Nanobody variants against accessory gene regulator protein A

The target is accessory gene regulator protein A from Lactobacillales, and the binder is a nanobody, a single antibody domain with variable loops CDR1, CDR2 and CDR3.

Target sequence: MIYLLEDNLTQQKRIKQYIQHIHTFTSPTNLLSAVLKDKTPKIILLDLEIKGVIYAGLQTAQLIRKNDIISPIIIVTTHCELSWHTFQHHISALDFIDKSQPESVFAQQLNSAICTAAQVLERYDKKSPNLIAIRNGAHLVQFDLNHLSYFSSNKGTHYINVFTRNGVSKIRNTIKTIASSHENFIQIHASFCINRDFIKHYLKSEKIIELTDGTLLPVTRKFQHHLIQFKTPTIRA

Starting nanobody sequence: QLQLVESGGGLVQAGGSMRLSCAASRNIGTFIVGWHRQAPGKQRELVAKIEDEDTDYADSVKGRFTISRDNTKNTVYLQMNSLKVEDTAVYYCAAGFPGRPWSYWGQGTQVTVSS

Computed backbone of the complex, before any changes:
Amino acid sequence: MIYLLEDNLTQQKRIKQYIQHIHTFTSPTNLLSAVLKDKTPKIILLDLEIKGVIYAGLQTAQLIRKNDIISPIIIVTTHCELSWHTFQHHISALDFIDKSQPESVFAQQLNSAICTAAQVLERYDKKSPNLIAIRNGAHLVQFDLNHLSYFSSNKGTHYINVFTRNGVSKIRNTIKTIASSHENFIQIHASFCINRDFIKHYLKSEKIIELTDGTLLPVTRKFQHHLIQFKTPTIRA
Amino acid sequence: QLQLVESGGGLVQAGGSMRLSCAASRNIGTFIVGWHRQAPGKQRELVAKIEDEDTDYADSVKGRFTISRDNTKNTVYLQMNSLKVEDTAVYYCAAGFPGRPWSYWGQGTQVTVSS
């Protein structure tokens, strides 16, 4: 799980284009309630200034640390002059990212910080996110492979949809390129590529794949060979 | 096996409103779903369809009928407002993948609009 405290909706949308599976909050209180209830491995992104209060994000981080010393905290803010205060208050922030930087620099730092956070979580909790970088045009975007189920094309465009447990993202890529980019990805149709770990049933006679969330996708004859070694799995919880 | 079950039909006076529901036994979020109707002595006609977020309507019902989808309930709705006597028909829910969109059909629900 990745949590974001950011009161500016434009900045939320900006960050969402680089991070799938992000839960967004504009209120420190609402973020705190969600983070404290979530006992799973998590990454927390905080802006320091919330609704005109320059130290709101810092105060939020302090409250988180009273109950959670493990979850990585990444500060994403225009107030980089406040970095001294995060050290002074023992926040143990993993990284401090300036929102005012050029977009390519900001994206690179954000992706690097998320990758590092996932590695930290892997060392503390063997149920860490499995983050992979996927090309979105000229940029790389992080996705949690444990939550990424399939891709679909947007006909007549250079974009594909990325389907995850927590929502749908749009990236500039192709089904064919995605299918060759990772061993988990199987092209089943001109317009669909799936993550093999999300296959629940292959209904071969009906030419349908059922995913673990119940989603039904068509399989075309051209791509049936990609599924030749797949057996109907025993249902697992 | 995918099953579609319509509900919400019945008798209504002209000018009234009615909402039809189509409950699917499986997740049909990747399907095109449509409402068709067949009036006595006429051919079955597509009334409304939804694919992803995109909706389309027959000219005879534009502005009066609204199709919508709730993927958490595997249900598609047809809201029918300003009903006319000529809207009297058996209404069918149909679904399928693009390329073969009407592969699965419900049993139908009768809508009768009285003057």

The site on the target is built mainly from strands. It includes the aromatic residues Tyr150, Phe163 and Phe192, the nonpolar Ile208, Leu216, Leu217 and Pro218, and the charged Glu206, Lys207 and Glu210. Numbering is sequential along each chain and follows no antibody scheme. All structures and binding changes described here are computed predictions, not measurements. Each mutant is made from the best design so far, initially the starting nanobody, which has no reliably predicted position on the target.

The predicted outcome of Thr30→His, in CDR1, is no real change in binding. Histidine offers a polar ring in place of a small, branched side chain, but the nanobody's placement stays uncertain, so there are no contacts to compare. The starting design is kept.

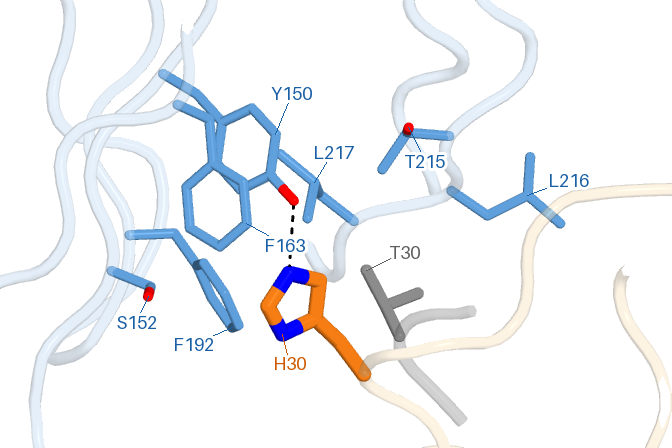
Thr30→His, with the old side chain in gray, the new one in orange and target residues, including Tyr150, Phe163 and Phe192, in blue. Each close-up shows one of several predicted models, with close polar atoms joined by dashes; the text counts only contacts that most of the models share.

When Thr30→His and Ile32→Ala in CDR1 are introduced together with Pro101→Glu in CDR3, predicted binding is greatly improved. The nanobody now takes a defined position, in which its His30 hydrogen-bonds to the target's Tyr150 and lies against Tyr150, Phe163, Phe192 and Leu217. Histidine suits such a patch, having a flat face for packing and ring nitrogens for hydrogen bonding.

Neither Ala32 nor Glu101 of the binder keeps a steady contact with the target. Since His30 alone made no difference, one or both probably help indirectly, perhaps by relieving crowding or backbone strain in the loops, though their contributions cannot be separated. All three mutations are carried forward.

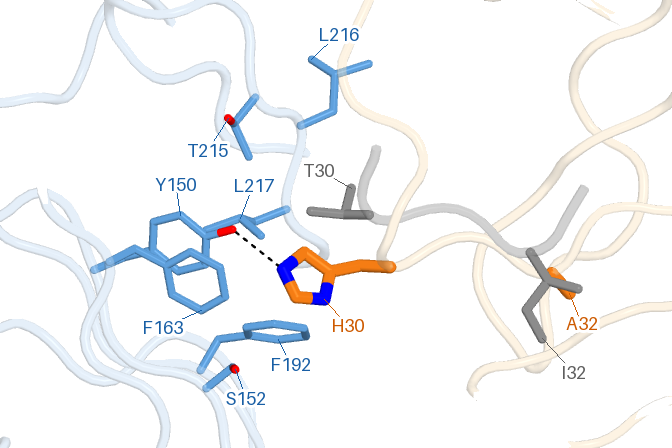
Thr30→His and Ile32→Ala, with target residues including Tyr150, Phe163, Phe192 and Leu217.

With Phe97→Leu, in CDR3, the binder's modelled hold on the target loosens sharply. The phenylalanine rests on a nonpolar surface formed by the target's Ile208, Leu216, Leu217 and Pro218, whereas the mutant cannot be placed with confidence. Leucine is also hydrophobic, so the surface seems to need the breadth and reach of the ring. Phe97 stays.

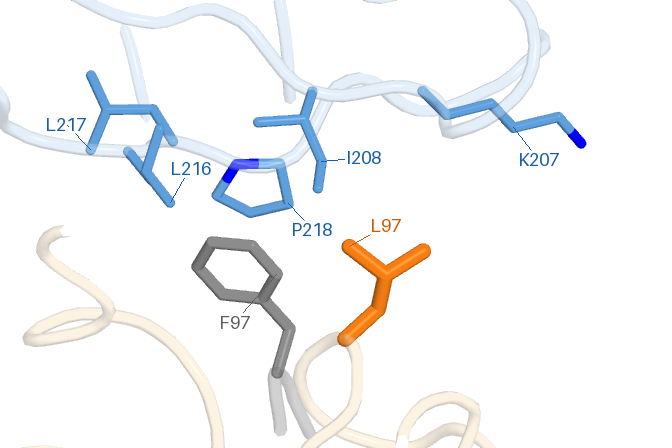
Phe97→Leu beside the target's Lys207, Ile208, Leu216, Leu217 and Pro218.

The outcome of His30→Trp, Phe97→Leu and Arg100→Lys together is a large loss of predicted binding. Before the change, the binder's His30 and Phe97 occupy their patches, and its Arg100, in CDR3, hydrogen-bonds to the target backbone at Glu206, Lys207 and Val219. Afterwards no dependable complex emerges. Leucine at 97 could account for the loss by itself, so this discarded mutant says little about tryptophan at 30.

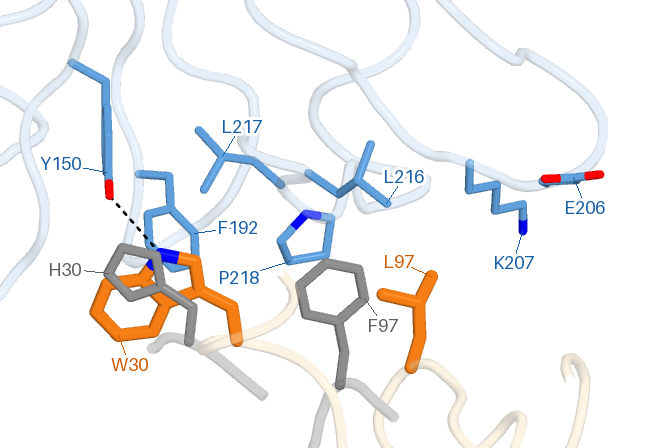
His30→Trp and Phe97→Leu, with target residues including Tyr150, Phe192, Leu216 and Pro218.

When Arg100→Glu is introduced into the best design so far, computed binding is severely weakened. Arginine donates hydrogen bonds to the target backbone, presumably to its carbonyl oxygens. Glutamate is shorter, negatively charged and unable to donate in the same way, which may be why the nanobody no longer settles on the site. Arg100 is retained.

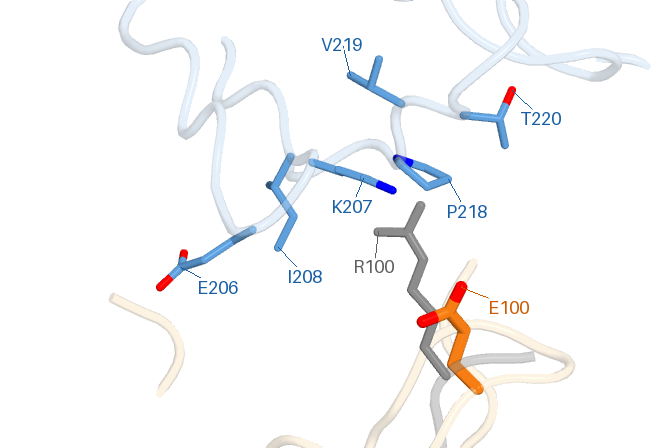
Arg100→Glu, laid onto the earlier design's pose, with target residues including Glu206, Lys207 and Val219.

With Phe31→Leu, in CDR1, the predicted hold on the target loosens. The phenylalanine packs against the target's Leu216, which the leucine only grazes. The nanobody still has a defined position, and the loss is milder than for the same substitution at 97, suggesting that this ring is a supporting contact. Phe31 is kept.

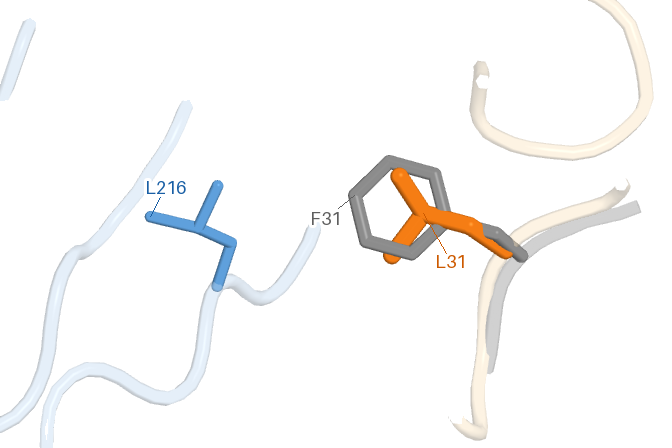
Phe31→Leu beside the target's Leu216.

The outcome of Arg100→Lys alone is a loss of predicted binding, though a smaller one than with glutamate. The mutant has no trustworthy placement in which to trace the former bonds to the target backbone. Lysine preserves the positive charge, so charge appears insufficient: arginine's broad guanidinium group can probably bridge acceptors that a single amino group cannot span. The mutation is dropped.

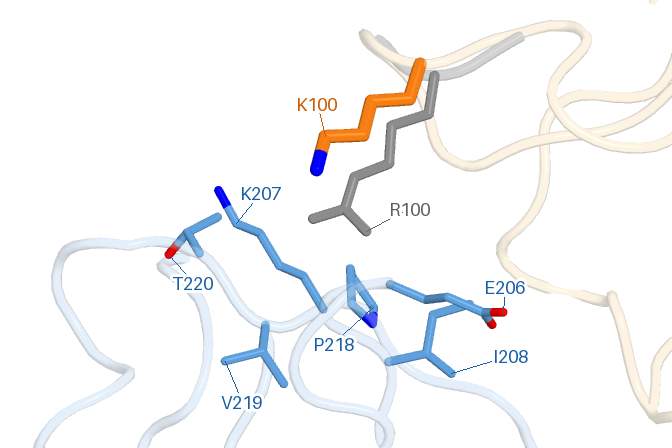
Arg100→Lys, with target residues including Glu206, Lys207, Pro218 and Val219.

When His30→Tyr, Phe97→Leu and Arg100→Lys are introduced together, modelled binding is much weaker. The residues serving the target's aromatic patch, nonpolar surface and exposed backbone all change at once, and the binding arrangement becomes uncertain. The mutations at 97 and 100 are each harmful alone, so tyrosine at 30 cannot be judged. None is kept.

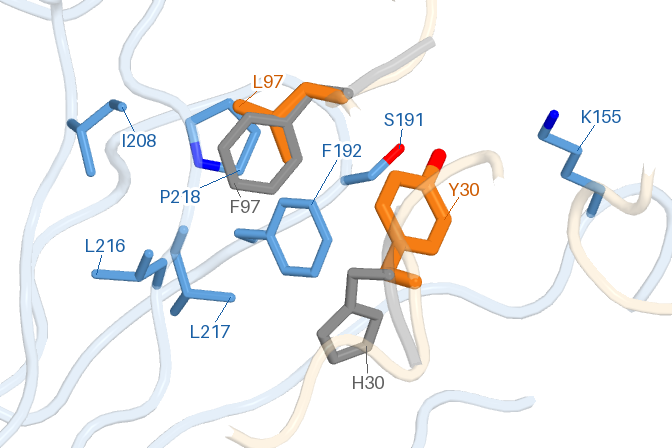
His30→Tyr and Phe97→Leu, laid onto the earlier design's pose, with target residues including Phe192, Ile208 and Leu217.

With Glu101→Gly, the binder's predicted hold tightens. Neither residue makes a lasting contact with the target, but the neighbouring binder residue, Arg100, now also packs against the target's Pro218. Glycine allows backbone angles that other residues disfavor, and may let CDR3 seat the arginine more closely. This mutant becomes the best design so far.

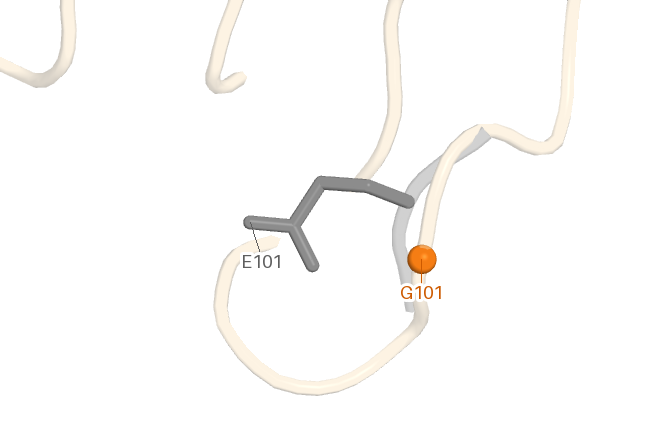
Glu101→Gly, with no target residue close enough to be drawn.

The outcome of Arg26→Leu and Asn27→Phe in CDR1, combined with Phe97→Ser, is a large loss of computed binding. The binder's Arg26 forms a salt bridge with the target's Glu210 and a hydrogen bond to the backbone of Gly214; leucine lies against the same area but makes neither bond. Serine at 97 gives up the ring's packing and only brushes the target's Pro218, against which the binder's Arg100 also stops packing.

Other contacts appear. Where the binder's Asn27 hardly reached the target, Phe27 rests on Thr215 and makes backbone-to-backbone hydrogen bonds with Gly214 and Leu216. The binder's Leu2 meets the target's Leu216, and Phe31 in CDR1 reaches the target's Ile208 and Leu217. These additions apparently do not repay the losses, although no one mutation can be blamed. All three are set aside.

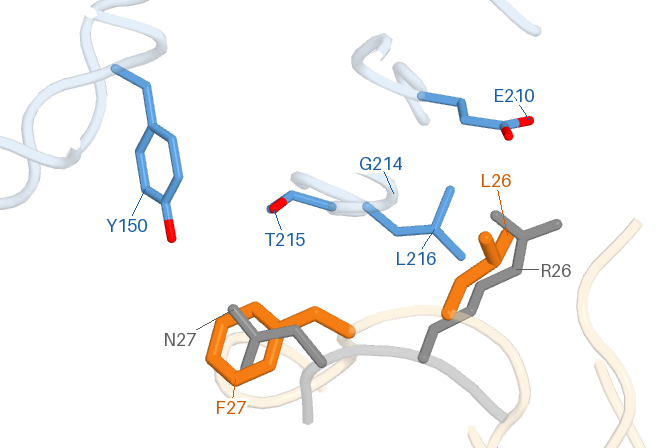
Arg26→Leu and Asn27→Phe beside the target's Tyr150, Glu210, Gly214, Thr215 and Leu216.

When Ala32→Leu is introduced, predicted binding is left essentially unchanged. Neither side chain engages the target consistently. A salt bridge between the binder's Asp54, in CDR2, and the target's Lys155 disappears, which suggests that it contributes little. Position 32 tolerates leucine, so any drawback of the original isoleucine is unlikely to be size alone. Ala32 stays.

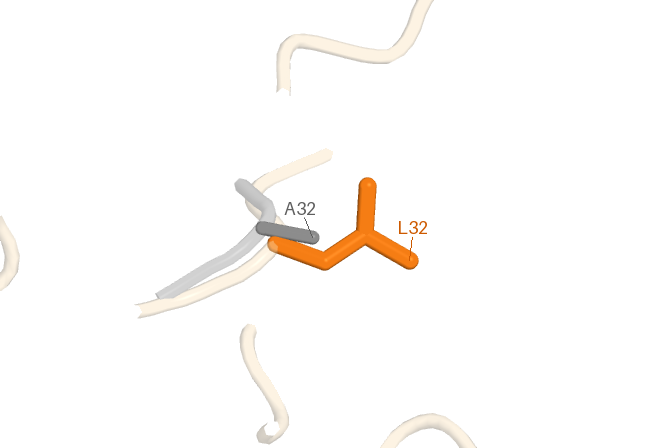
Ala32→Leu, with no target residue near enough to be shown.

With Phe97→Leu, now in the design carrying Gly101, the modelled hold loosens greatly. The ring's contacts with the target's Ile208, Leu216, Leu217 and Pro218 again give way to an uncertain placement. Whatever glycine does for CDR3, it does not compensate for the missing ring, and Phe97 is retained.

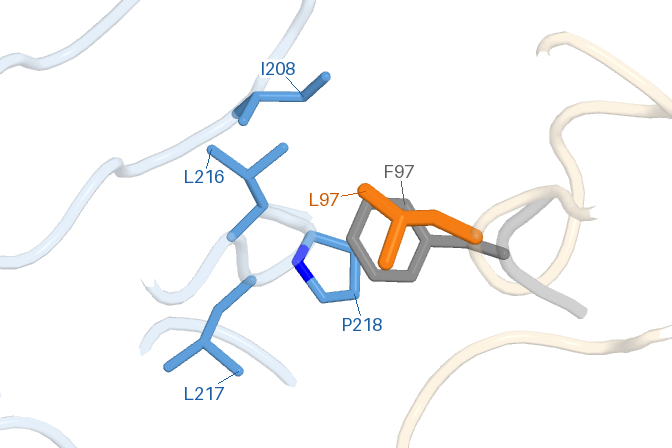
Phe97→Leu beside the target's Ile208, Leu216, Leu217 and Pro218.

The outcome of Gly29→Ile, in CDR1, is a gain in predicted binding. Glycine has no persistent contact here, while isoleucine lightly touches the target's Tyr150 and Phe163, part of the patch used by the binder's His30. It may extend the nonpolar cover of those rings or restrict the loop's motion, but so faint a contact does not fully explain the gain. Ile29 is carried forward.

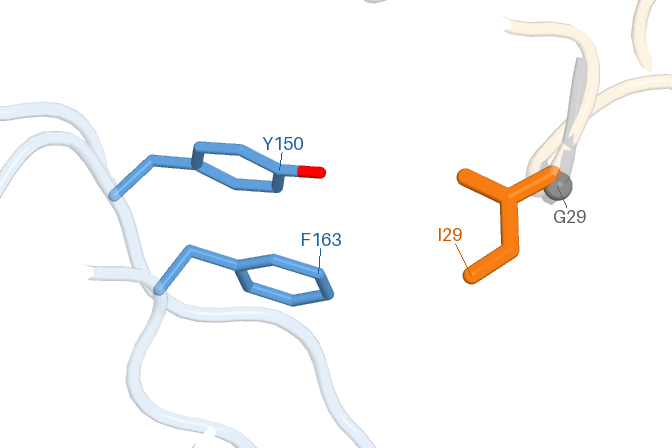
Gly29→Ile beside the target's Tyr150 and Phe163.

When Arg26→Lys, Phe31→Met and Arg100→Lys are introduced into the best design so far, computed binding is weakened. Lysine at 26 keeps the salt bridge to the target's Glu210 but loses the hydrogen bond to Gly214, and methionine at 31 still packs against the target's Leu216. Lysine at 100 merely skims the target's Glu206, Lys207 and Val219, where arginine made hydrogen bonds.

The binder's Asn27 gains hydrogen bonds to the target's Gly214 and Thr215, and its Leu2 gains packing against the target's Leu216, without offsetting the loss. The result agrees with that of Arg100→Lys alone and leaves the other two mutations unresolved. The mutant is not kept.

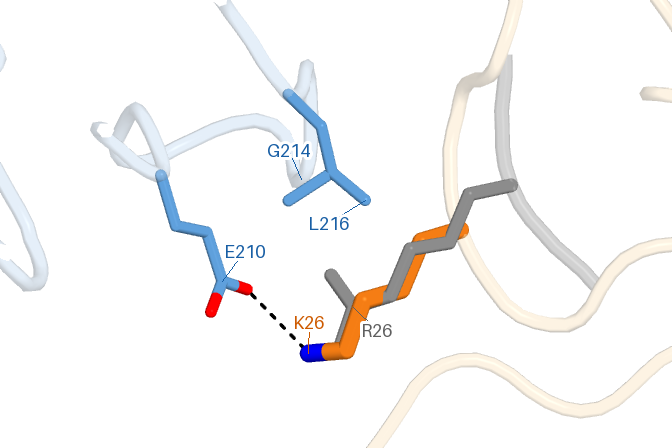
Arg26→Lys beside the target's Glu210, Gly214 and Leu216.

With His30→Leu, Asp54→Glu and Phe97→Tyr, the predicted hold becomes far looser, and no reliable complex is modelled. Leucine at 30 has no ring and no side-chain group to hydrogen-bond with the target's Tyr150, while tyrosine at 97 would bring a hydroxyl to a nonpolar surface. Either seems a likelier cause than the change at 54, where aspartate only just reaches the target's Lys155, but none is tested alone. All are discarded.

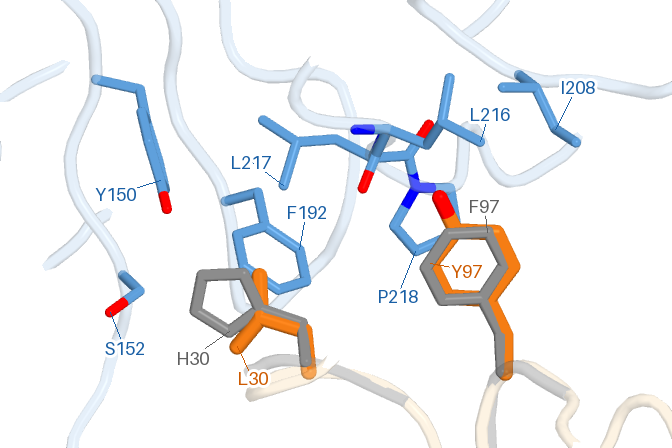
His30→Leu and Phe97→Tyr, laid onto the earlier design's pose, with target residues including Tyr150, Phe192, Ile208 and Leu216.

The outcome of His30→Ile is a large loss of predicted binding. Without the histidine's hydrogen bond to the target's Tyr150 and its fit against Phe163, Phe192 and Leu217, the nanobody has no clear position. Hydrophobic character alone seems inadequate for this patch, with ring shape, hydrogen bonding or both making the difference. His30 stays.

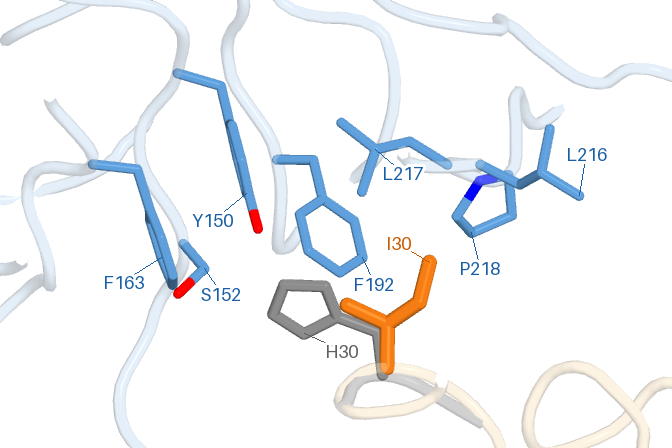
His30→Ile, laid onto the earlier design's pose, with target residues including Tyr150, Phe163, Phe192 and Leu217.

The best design overall differs from the start by Gly29→Ile, Thr30→His, Ile32→Ala and Pro101→Gly. It is predicted to bind far better, and its interface is modelled with confidence.

Final nanobody sequence: QLQLVESGGGLVQAGGSMRLSCAASRNIIHFAVGWHRQAPGKQRELVAKIEDEDTDYADSVKGRFTISRDNTKNTVYLQMNSLKVEDTAVYYCAAGFPGRGWSYWGQGTQVTVSS

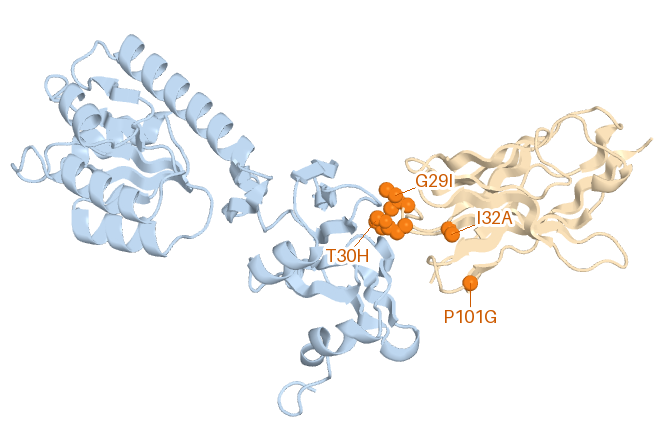
The whole final complex, with the target in pale blue, the binder in pale orange and the side chains that differ from the start as orange spheres.

The predictions favor an interface carried by binder positions 30, 97 and 100: histidine to pack and hydrogen-bond in the target's aromatic patch around Tyr150, phenylalanine to cover the target's Ile208 and Leu216 to Pro218, and arginine to bond with the target backbone at Glu206, Lys207 and Val219. Phenylalanine at 31 adds support against the target's Leu216. The binder's Arg26 pairs with the target's Glu210, and its framework Gln1 rests on the target's Leu203, though neither is tested in isolation. Beside the main contacts, isoleucine is favored at 29 and glycine at 101, while 32 accepts alanine or leucine. The substitutions to avoid, on these predictions, are isoleucine at 30, leucine at 31 or 97, and glutamate or even lysine at 100. At these positions, hydrophobicity or charge appears to be no substitute for the shape and bonding pattern of the favored side chain.